Client: An arginine catches my eye on this target's helical face, with another arginine a turn away. The protein is an ANTAR domain-containing protein from Paraburkholderia, possibly just one domain of it.

The target sequence is MTEKTANRRVTKSSQCKATRSLIESRYALELARGSSVIASALTQSSLMQAVGEALSAFVANHGTEDLDVFVLVLGERLIQRDRADAAEMIGNWRPVGSRQS

The starting 93-residue minibinder is MSKEEKFLKKLKEIEKKSKKLSPELQKQIKDLIELLKEGYNKENKEDREEYFKFAQSFREKLAKENSDEQLQEILELLKEIIKEYLGEDYEEQ

Folding the sequences together gives this model.
């Protein structure tokens, strides 16, 4: 009986928290600003605009490499603030330039 | 000097200390300082708490992921500043 669990822990599970932790530290200011502005949005239209502006600015400044984890962390913070509607919109957002390759 | 001026002076001293760190760590300390400045000026308590939580999480993760002694000293100073100037959830009146 082989120890496949140890093999998987070495390559994958030990890195997930580190990657999220890095994003939380590297983009803490963007997360705090985004959370504040998005949570202030009271209409569907203003929410869509706040989400688009926050995520478009992130992509413009930092590219798309860390976008998926940034979106997850930002969404989690908005769920904690009772804004699951915002978290859903953030998770569905796509940058204009990411349609192929 | 005012409480705000003392706060800003302490942050300037920390930024100066951070110049001995790697460029990546210097940027991270600068971002943490900006978080504290923005959080200090938030009028909405829930927003200040959000900034405080991110600042604490940021500091703790930097401390966990780095063993640089100069960085650890800076992070301990920031811990004190966060408690004194943004820590209303512990020391409120």
């Amino acid at each position: 009986m082989t120890e496949k669990t140890a093999n998987r822990r070495v390559t994958k599970s030990s890195q997930c928290k580190a990657t999220r932790s890095l994003i939380e530290s590297r983009y803490a200011l963007e997360l705090a600003r985004g959370s504040s502005v998005i949570a202030s949005a009271l209409t569907q239209s203003s929410l869509m605009q706040a989400v688009g502006e926050a995520l478009s600015a992130f992509v413009a400044n930092h590219g798309t490499e860390d976008l998926d984890v940034f979106v997850l962390v930002l969404g989690e913070r908005l769920i904690q603030r009772d804004r699951a509607d915002a978290a859903e919109m953030i998770g569905n957002w796509r940058p204009v330039g990411s349609r192929q390759s | 000097m005012s409480k705000e001026e003392k706060f800003l002076k302490k942050l300037k001293e920390i930024e100066k200390k951070s110049k001995k760190l790697s460029p990546e760590l210097q940027k991270q300390i600068k971002d943490l300082i900006e978080l504290l400045k923005e959080g200090y000026n938030k009028e909405n308590k829930e927003d200040r708490e959000e900034y405080f939580k991110f600042a604490q999480s940021f500091r703790e993760k930097l401390a966990k992921e780095n063993s640089d002694e100069q960085l650890q000293e800076i992070l301990e100073l920031l811990k004190e500043i966060i408690k004194e100037y943004l820590g209303e959830d512990y020391e409120e009146q």

How does it meet that arginine?

Consultant: The binder's Glu50 forms a salt bridge with it, target Arg77, and lies against neighboring Arg81. Binder helices 2 and 3 also cover a nonpolar patch around target Ala28, Leu29, Leu31 and Ala32. All structures and binding effects here are computed estimates that only experiments could confirm.

Client: What does the binder mutant Glu50Tyr/Phe54Trp do?

Consultant: It is inferior by the score, with no reliable binding mode. In helix 3, Glu50 bridges to target Arg77 and hydrogen-bonds to Ser35, while Phe54 rests on target Leu31, Ala32 and Arg77. Lost charge or added bulk could be responsible. The starting design remains the current lead.

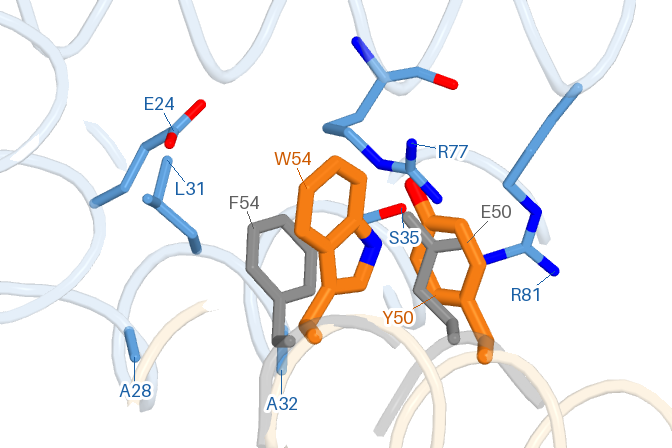
Phe54Trp and Glu50Tyr overlaid on the starting pose near target Leu31, Ala32 and Arg77, with old side chains gray, new ones orange and target residues blue. In every panel, a dashed line is a polar contact in that particular model; the description keeps to bonds found in a majority of the models.

Client: And Glu50Asp/Phe58His?

Consultant: Predicted affinity increases greatly. The shorter Asp50 keeps the links to target Ser35 and Arg77 and adds a salt bridge to Arg81. Farther along helix 3, Phe58 only lay against target Ser25 and Ala28, whereas His58 hydrogen-bonds to Ser25, including its backbone. Both plausibly suit their polar partners better, though their contributions cannot be separated. This becomes the current lead.

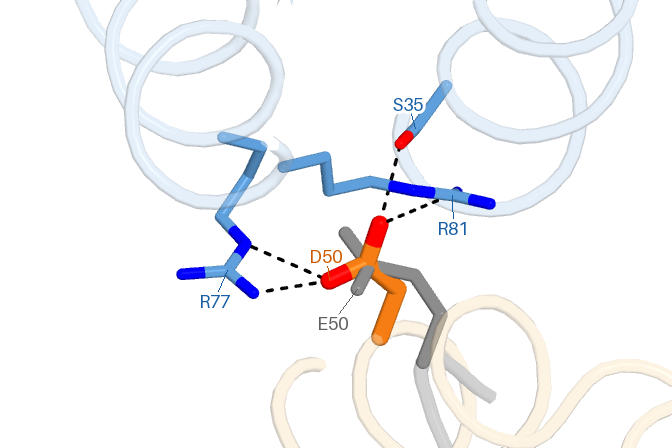
Glu50Asp with target Ser35, Arg77 and Arg81.

Client: How does Glu34Phe/His58Ser fare?

Consultant: It is predicted to be very damaging, and the binder finds no dependable placement. Glu34, in helix 2, leans on target Leu29, where a ring may be too bulky. Serine may also be too short to reproduce His58's hydrogen bonds to target Ser25. Neither mutation is kept.

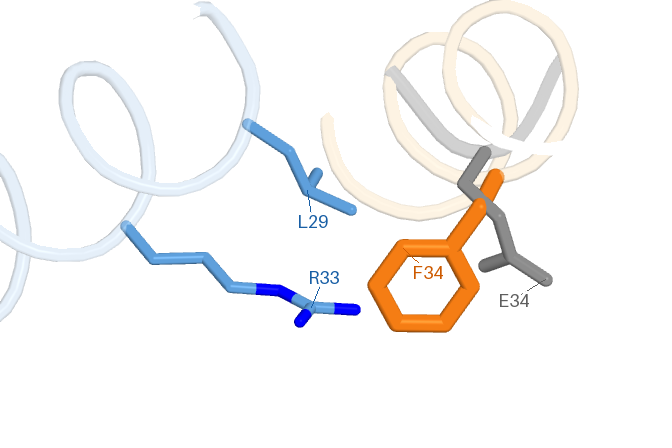
Glu34Phe superimposed on the lead's pose by target Leu29 and Arg33.

Client: What about Leu35Trp/Asn44Glu?

Consultant: Expect it to hurt badly, as no convincing complex emerges. The binder's Leu35 sits in helix 2 against target Ala28 and Leu29, while the loop residue Asn44 only grazes target Arg81. I suspect crowding by tryptophan, but the pair doesn't isolate it.

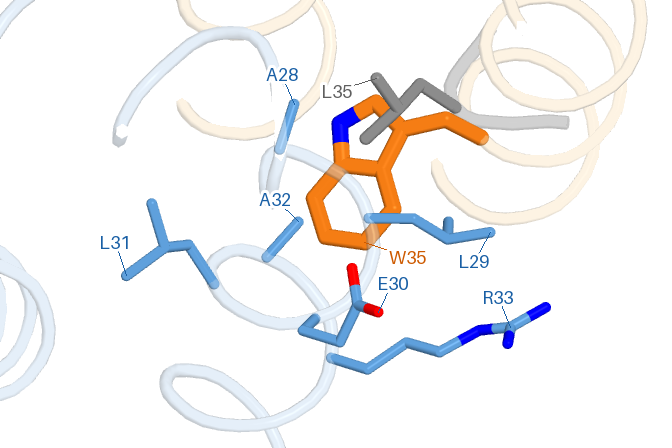
Leu35Trp overlaid on the lead's pose near target Ala28, Leu29 and Ala32.

Client: Suppose we take Glu38Asp/Asp47Arg.

Consultant: Predicted affinity decreases sharply, and the docking becomes uncertain. Glu38, in helix 2, pairs with target Arg33; Asp47, in helix 3, pairs with target Arg81 and hydrogen-bonds to Ser36. Shortening the former may strain its reach, and reversing the latter's charge probably brings repulsion.

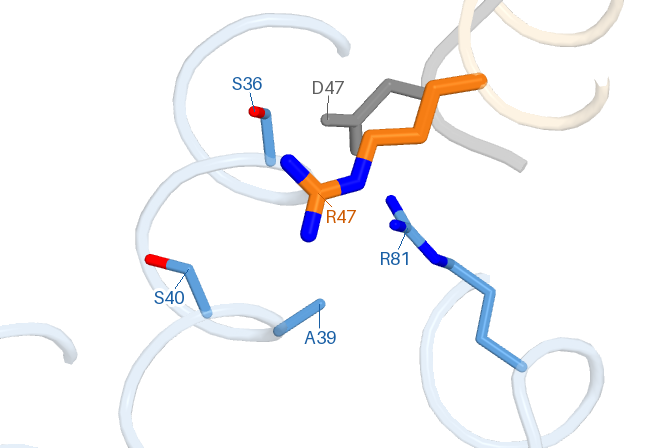
Asp47Arg placed on the lead's pose beside target Ser36 and Arg81.

Client: What happens with Lys53Met/Lys61Ser?

Consultant: The pair is predicted to be tolerated, with essentially no change. Met53 lies against target Arg77 as Lys53 does, without the like charge. Ser61 merely brushes target Ser21 and Ser25, whereas Lys61 packs against those and Leu22. These helix 3 changes may offset each other, or both may be minor. The current lead keeps its lysines.

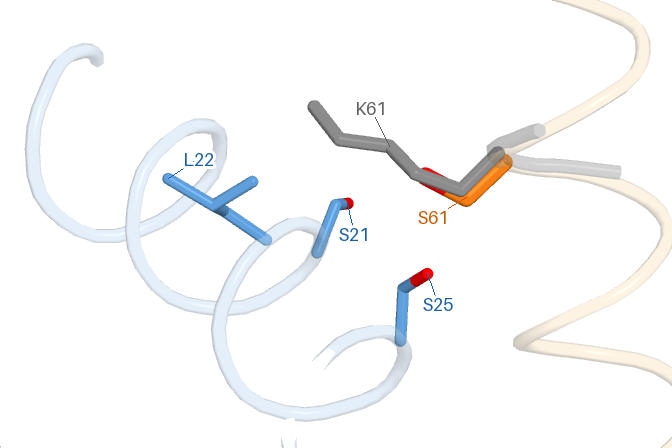
Lys61Ser with target Ser21, Leu22 and Ser25.

Client: How about Asp50Ser/Phe54Met?

Consultant: That mutant is far inferior by the score and has no trustworthy pose. Serine cannot replace Asp50's salt bridges to target Arg77 and Arg81. Flexible methionine may also be a poor substitute for Phe54, whose flat ring now covers target Ala28, Leu31, Ala32, Val73 and Arg77.

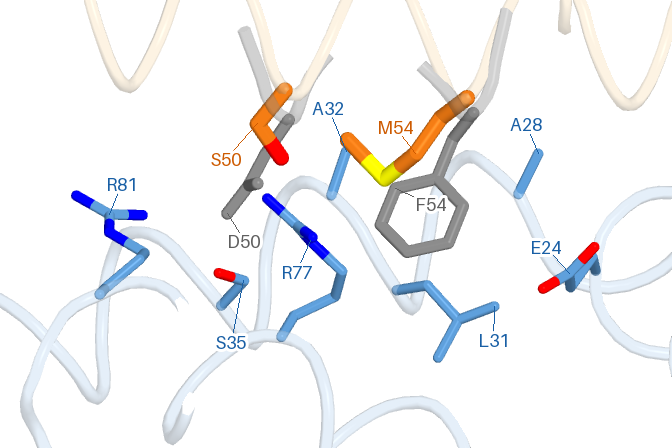
Phe54Met and Asp50Ser overlaid on the lead's pose near target Leu31, Ala32, Arg77 and Arg81.

Client: And Glu38Lys/Asp50Gly?

Consultant: A steep decrease in affinity is predicted, with no settled arrangement of the chains. Lys38 would present a positive charge to Glu38's partner, target Arg33. Glycine removes the carboxylate serving target Arg77 and Arg81, and may loosen helix 3 too.

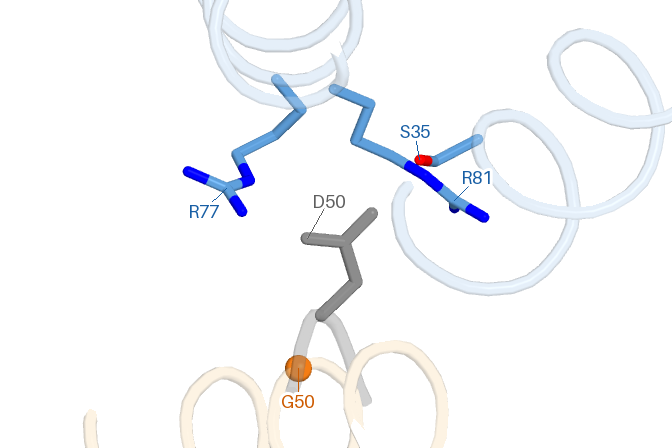
Asp50Gly superimposed on the lead's pose by target Ser35, Arg77 and Arg81.

Client: Where does Asp47Asn/Asp50Tyr land?

Consultant: Far below the current lead by the score, without a credible complex. Both aspartates pair with target Arg81. Asparagine keeps roughly the same shape and tyrosine can hydrogen-bond, but neither is charged, which suggests this corner needs negative charge.

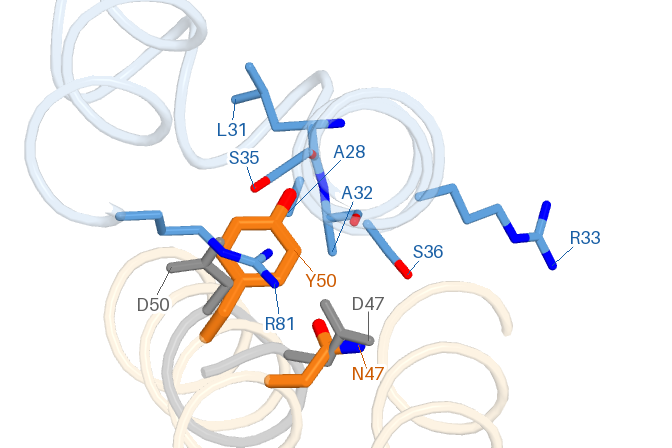
Asp50Tyr and Asp47Asn laid onto the lead's pose near target Ser35, Ser36 and Arg81.

Client: What is the outlook for Asp50Lys/Phe54Tyr?

Consultant: It is expected to hurt severely, and the binder's position is unresolved. Lysine puts a positive charge where Asp50 meets target Arg77 and Arg81. Tyrosine adds a hydroxyl to a ring in largely nonpolar surroundings. Either could contribute.

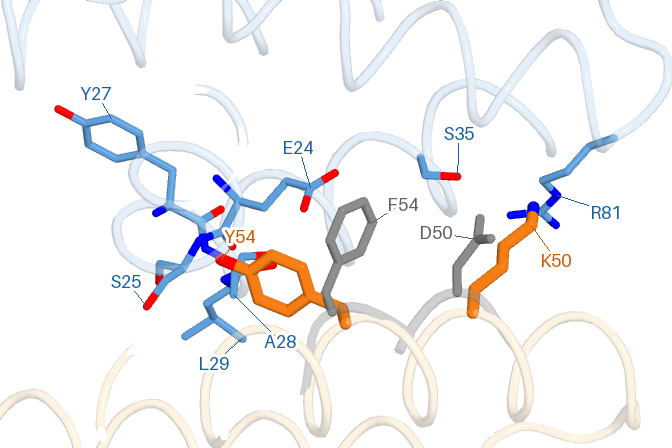
Phe54Tyr and Asp50Lys overlaid on the lead's pose near target Ala28, Ser35 and Arg81.

Client: And that tyrosine in Gln28Phe/Phe54Tyr?

Consultant: Predicted affinity decreases greatly. Tyr54 stays on target Ala28, Leu31 and Ala32 but loses Val73 and Arg77. In helix 2, the binder's Gln28 skims target Ser25, while Phe28 makes no lasting contact. Binder Lys61 also leaves target Ser21 and Leu22. The hydroxyl may unseat the ring, although Phe28 could share the blame.

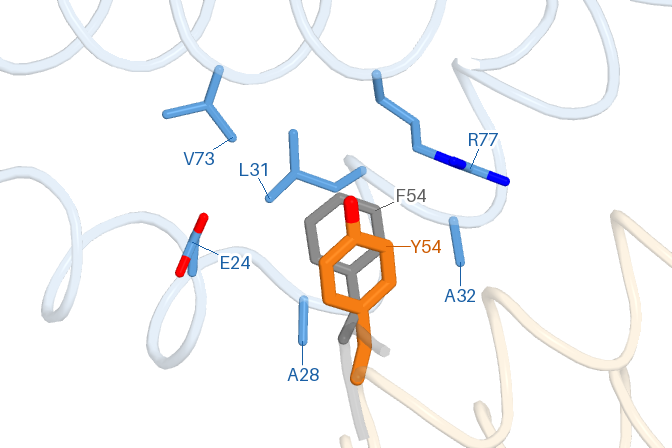
Phe54Tyr with target Ala28, Leu31, Ala32, Val73 and Arg77.

Client: What comes of Leu35Glu/Phe54Arg?

Consultant: The prediction is highly damaging, with no well-defined pose. Binder Leu35 and Phe54 together cover the nonpolar patch around target Ala28. Burying charges there probably costs water contacts that the patch cannot repay.

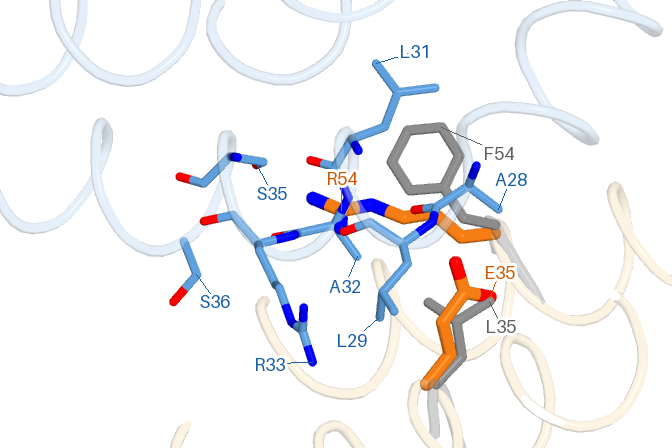
Phe54Arg and Leu35Glu placed on the lead's pose near target Ala28, Leu29, Leu31 and Ala32.

Client: How does Asp47Glu/Lys53Gln compare?

Consultant: It is markedly inferior by the score. Glu47 hydrogen-bonds to target Ser36 and Ser40 but gives up Asp47's salt bridge to Arg81. Gln53 trades lysine's like-charge contact with target Arg77 for a hydrogen bond. Meanwhile, binder Tyr51 loses target Arg33, and Phe54 loses target Val73. The longer acid may misplace its charge, so charge alone seems insufficient.

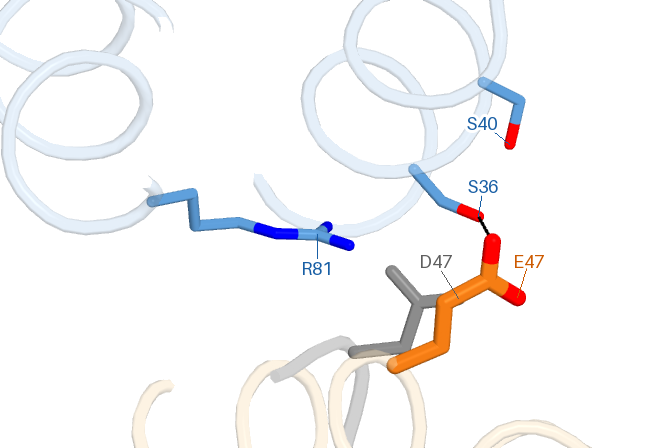
Asp47Glu with target Ser36, Ser40 and Arg81.

Client: What of Glu38Trp/Asp47Tyr?

Consultant: These are expected to hurt a great deal, leaving no firm binding mode. Large neutral rings replace the acids paired with target Arg33 and Arg81. Aromatics can stack on arginine, but apparently that does not compensate here.

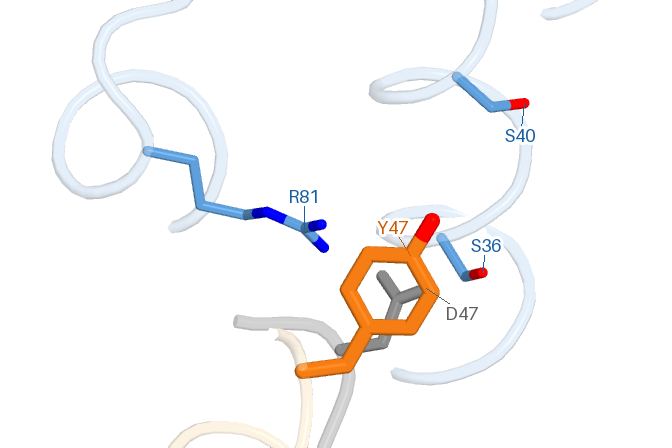
Asp47Tyr overlaid on the lead's pose by target Ser36, Ser40 and Arg81.

Client: And Glu38Ala/Asp47Thr?

Consultant: Predicted affinity again decreases heavily, with no reliable docking. These small residues also give up the salt bridges to target Arg33 and Arg81. That points to lost charge pairing rather than bulk alone, without telling us which position matters more.

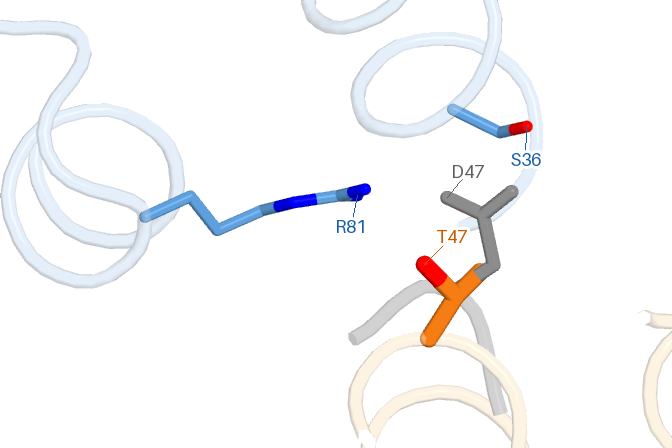
Asp47Thr superimposed on the lead's pose by target Ser36 and Arg81.

Client: What does Asp50Leu/Lys53Asp give?

Consultant: A mutant predicted to be strongly damaging, with an uncertain pose. Leucine can make neither Asp50's hydrogen bond to target Ser35 nor its salt bridges. Asp53 removes a like charge near target Arg77, but an acid one turn along seemingly cannot stand in for Asp50.

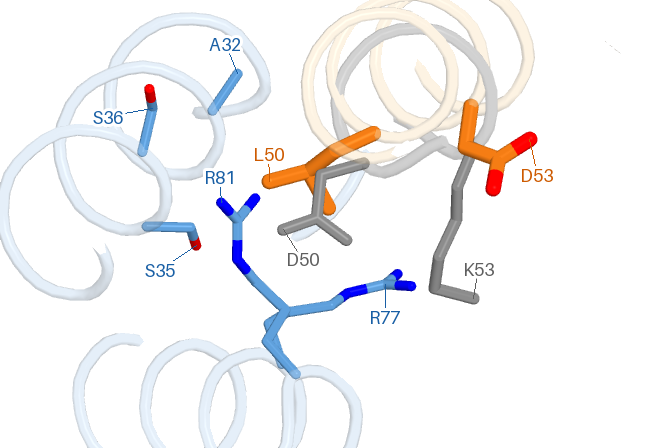
Asp50Leu and Lys53Asp near target Ser35, Arg77 and Arg81.

Client: How about Glu34Asp/Glu46Asp?

Consultant: This pair is predicted to be advantageous. Asp34 still rests on target Leu29, and Asp46, in helix 3, still rests on target Arg81, just as the glutamates did. Binder His58 loses some packing against target Ser25, so the contacts don't explain the gain. Both mutations enter the current lead.

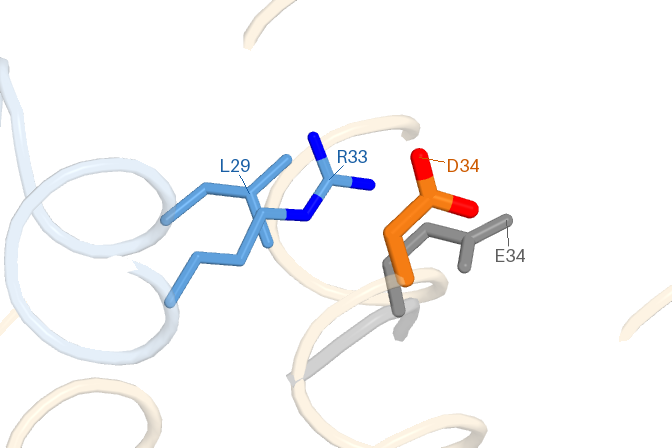
Glu34Asp with target Leu29 and Arg33.

Client: And Asp31Gly/Lys61Leu?

Consultant: By the score, it is much inferior. The binder's Asp31, in helix 2, lightly touches target Leu29; Gly31 has no stable contact, and binder Asp34 loses Leu29 too. Leu61 keeps Lys61's contact with target Ser25 but not Leu22. Glycine may weaken helix 2, though the leucine cannot be cleared.

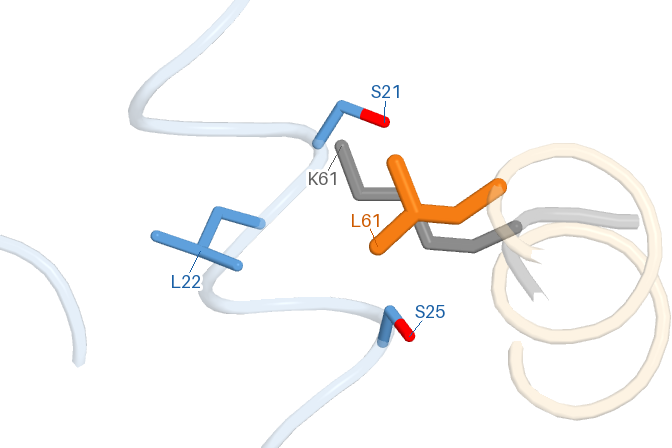
Lys61Leu with target Ser21, Leu22 and Ser25.

Client: What about Tyr51Phe/Lys61Ile?

Consultant: Predicted affinity increases. Phe51, in helix 3, covers target Ala32 and Arg33 as tyrosine did, so the hydroxyl appears dispensable. Ile61 lies on target Ser21 and Ser25 instead of Leu22 and Ser25, and binder Glu65 picks up Leu22. This rearranged packing may help, but neither mutation is isolated. Both are carried forward.

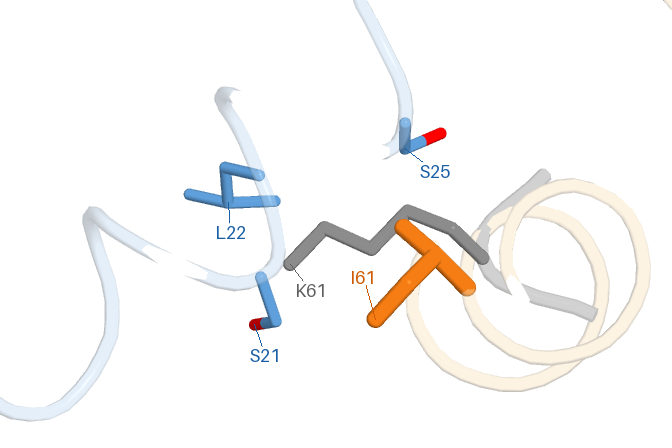
Lys61Ile with target Ser21, Leu22 and Ser25.

Client: Which design is best overall?

Consultant: That one, carrying Glu34Asp/Glu46Asp/Glu50Asp/Tyr51Phe/Phe58His/Lys61Ile. It is far superior to the start by the score, and its interface is confidently predicted.

Its sequence is MSKEEKFLKKLKEIEKKSKKLSPELQKQIKDLIDLLKEGYNKENKDDREDFFKFAQSHREILAKENSDEQLQEILELLKEIIKEYLGEDYEEQ

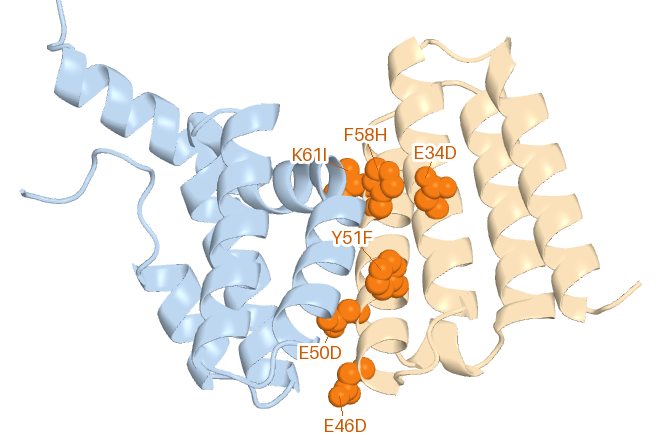
The whole final complex, with the target pale blue, the binder pale orange and side chains that differ from the start as orange spheres.

Client: So what does this target want from a binder?

Consultant: The predictions favor well-placed acids around a nonpolar center. Binder Asp50 serves target Ser35, Arg77 and Arg81, Asp47 serves target Ser36 and Arg81, and Glu38 reaches target Arg33. In the center, binder Leu35, Phe51 and Phe54 cover the patch running from target Ala28 to Ala32. Binder His58 offers hydrogen bonds to target Ser25, with Ile61 packing nearby. Short acids are favored at binder positions 34 and 46 for unclear reasons, while 53 and 61 allow some variation.

Since every mutation comes paired, individual preferences remain inferences. Still, the predictions argue against neutralizing or reversing the acids at binder positions 38, 47 and 50, lengthening Asp47, enlarging or charging Leu35, or replacing Phe54, even with tyrosine.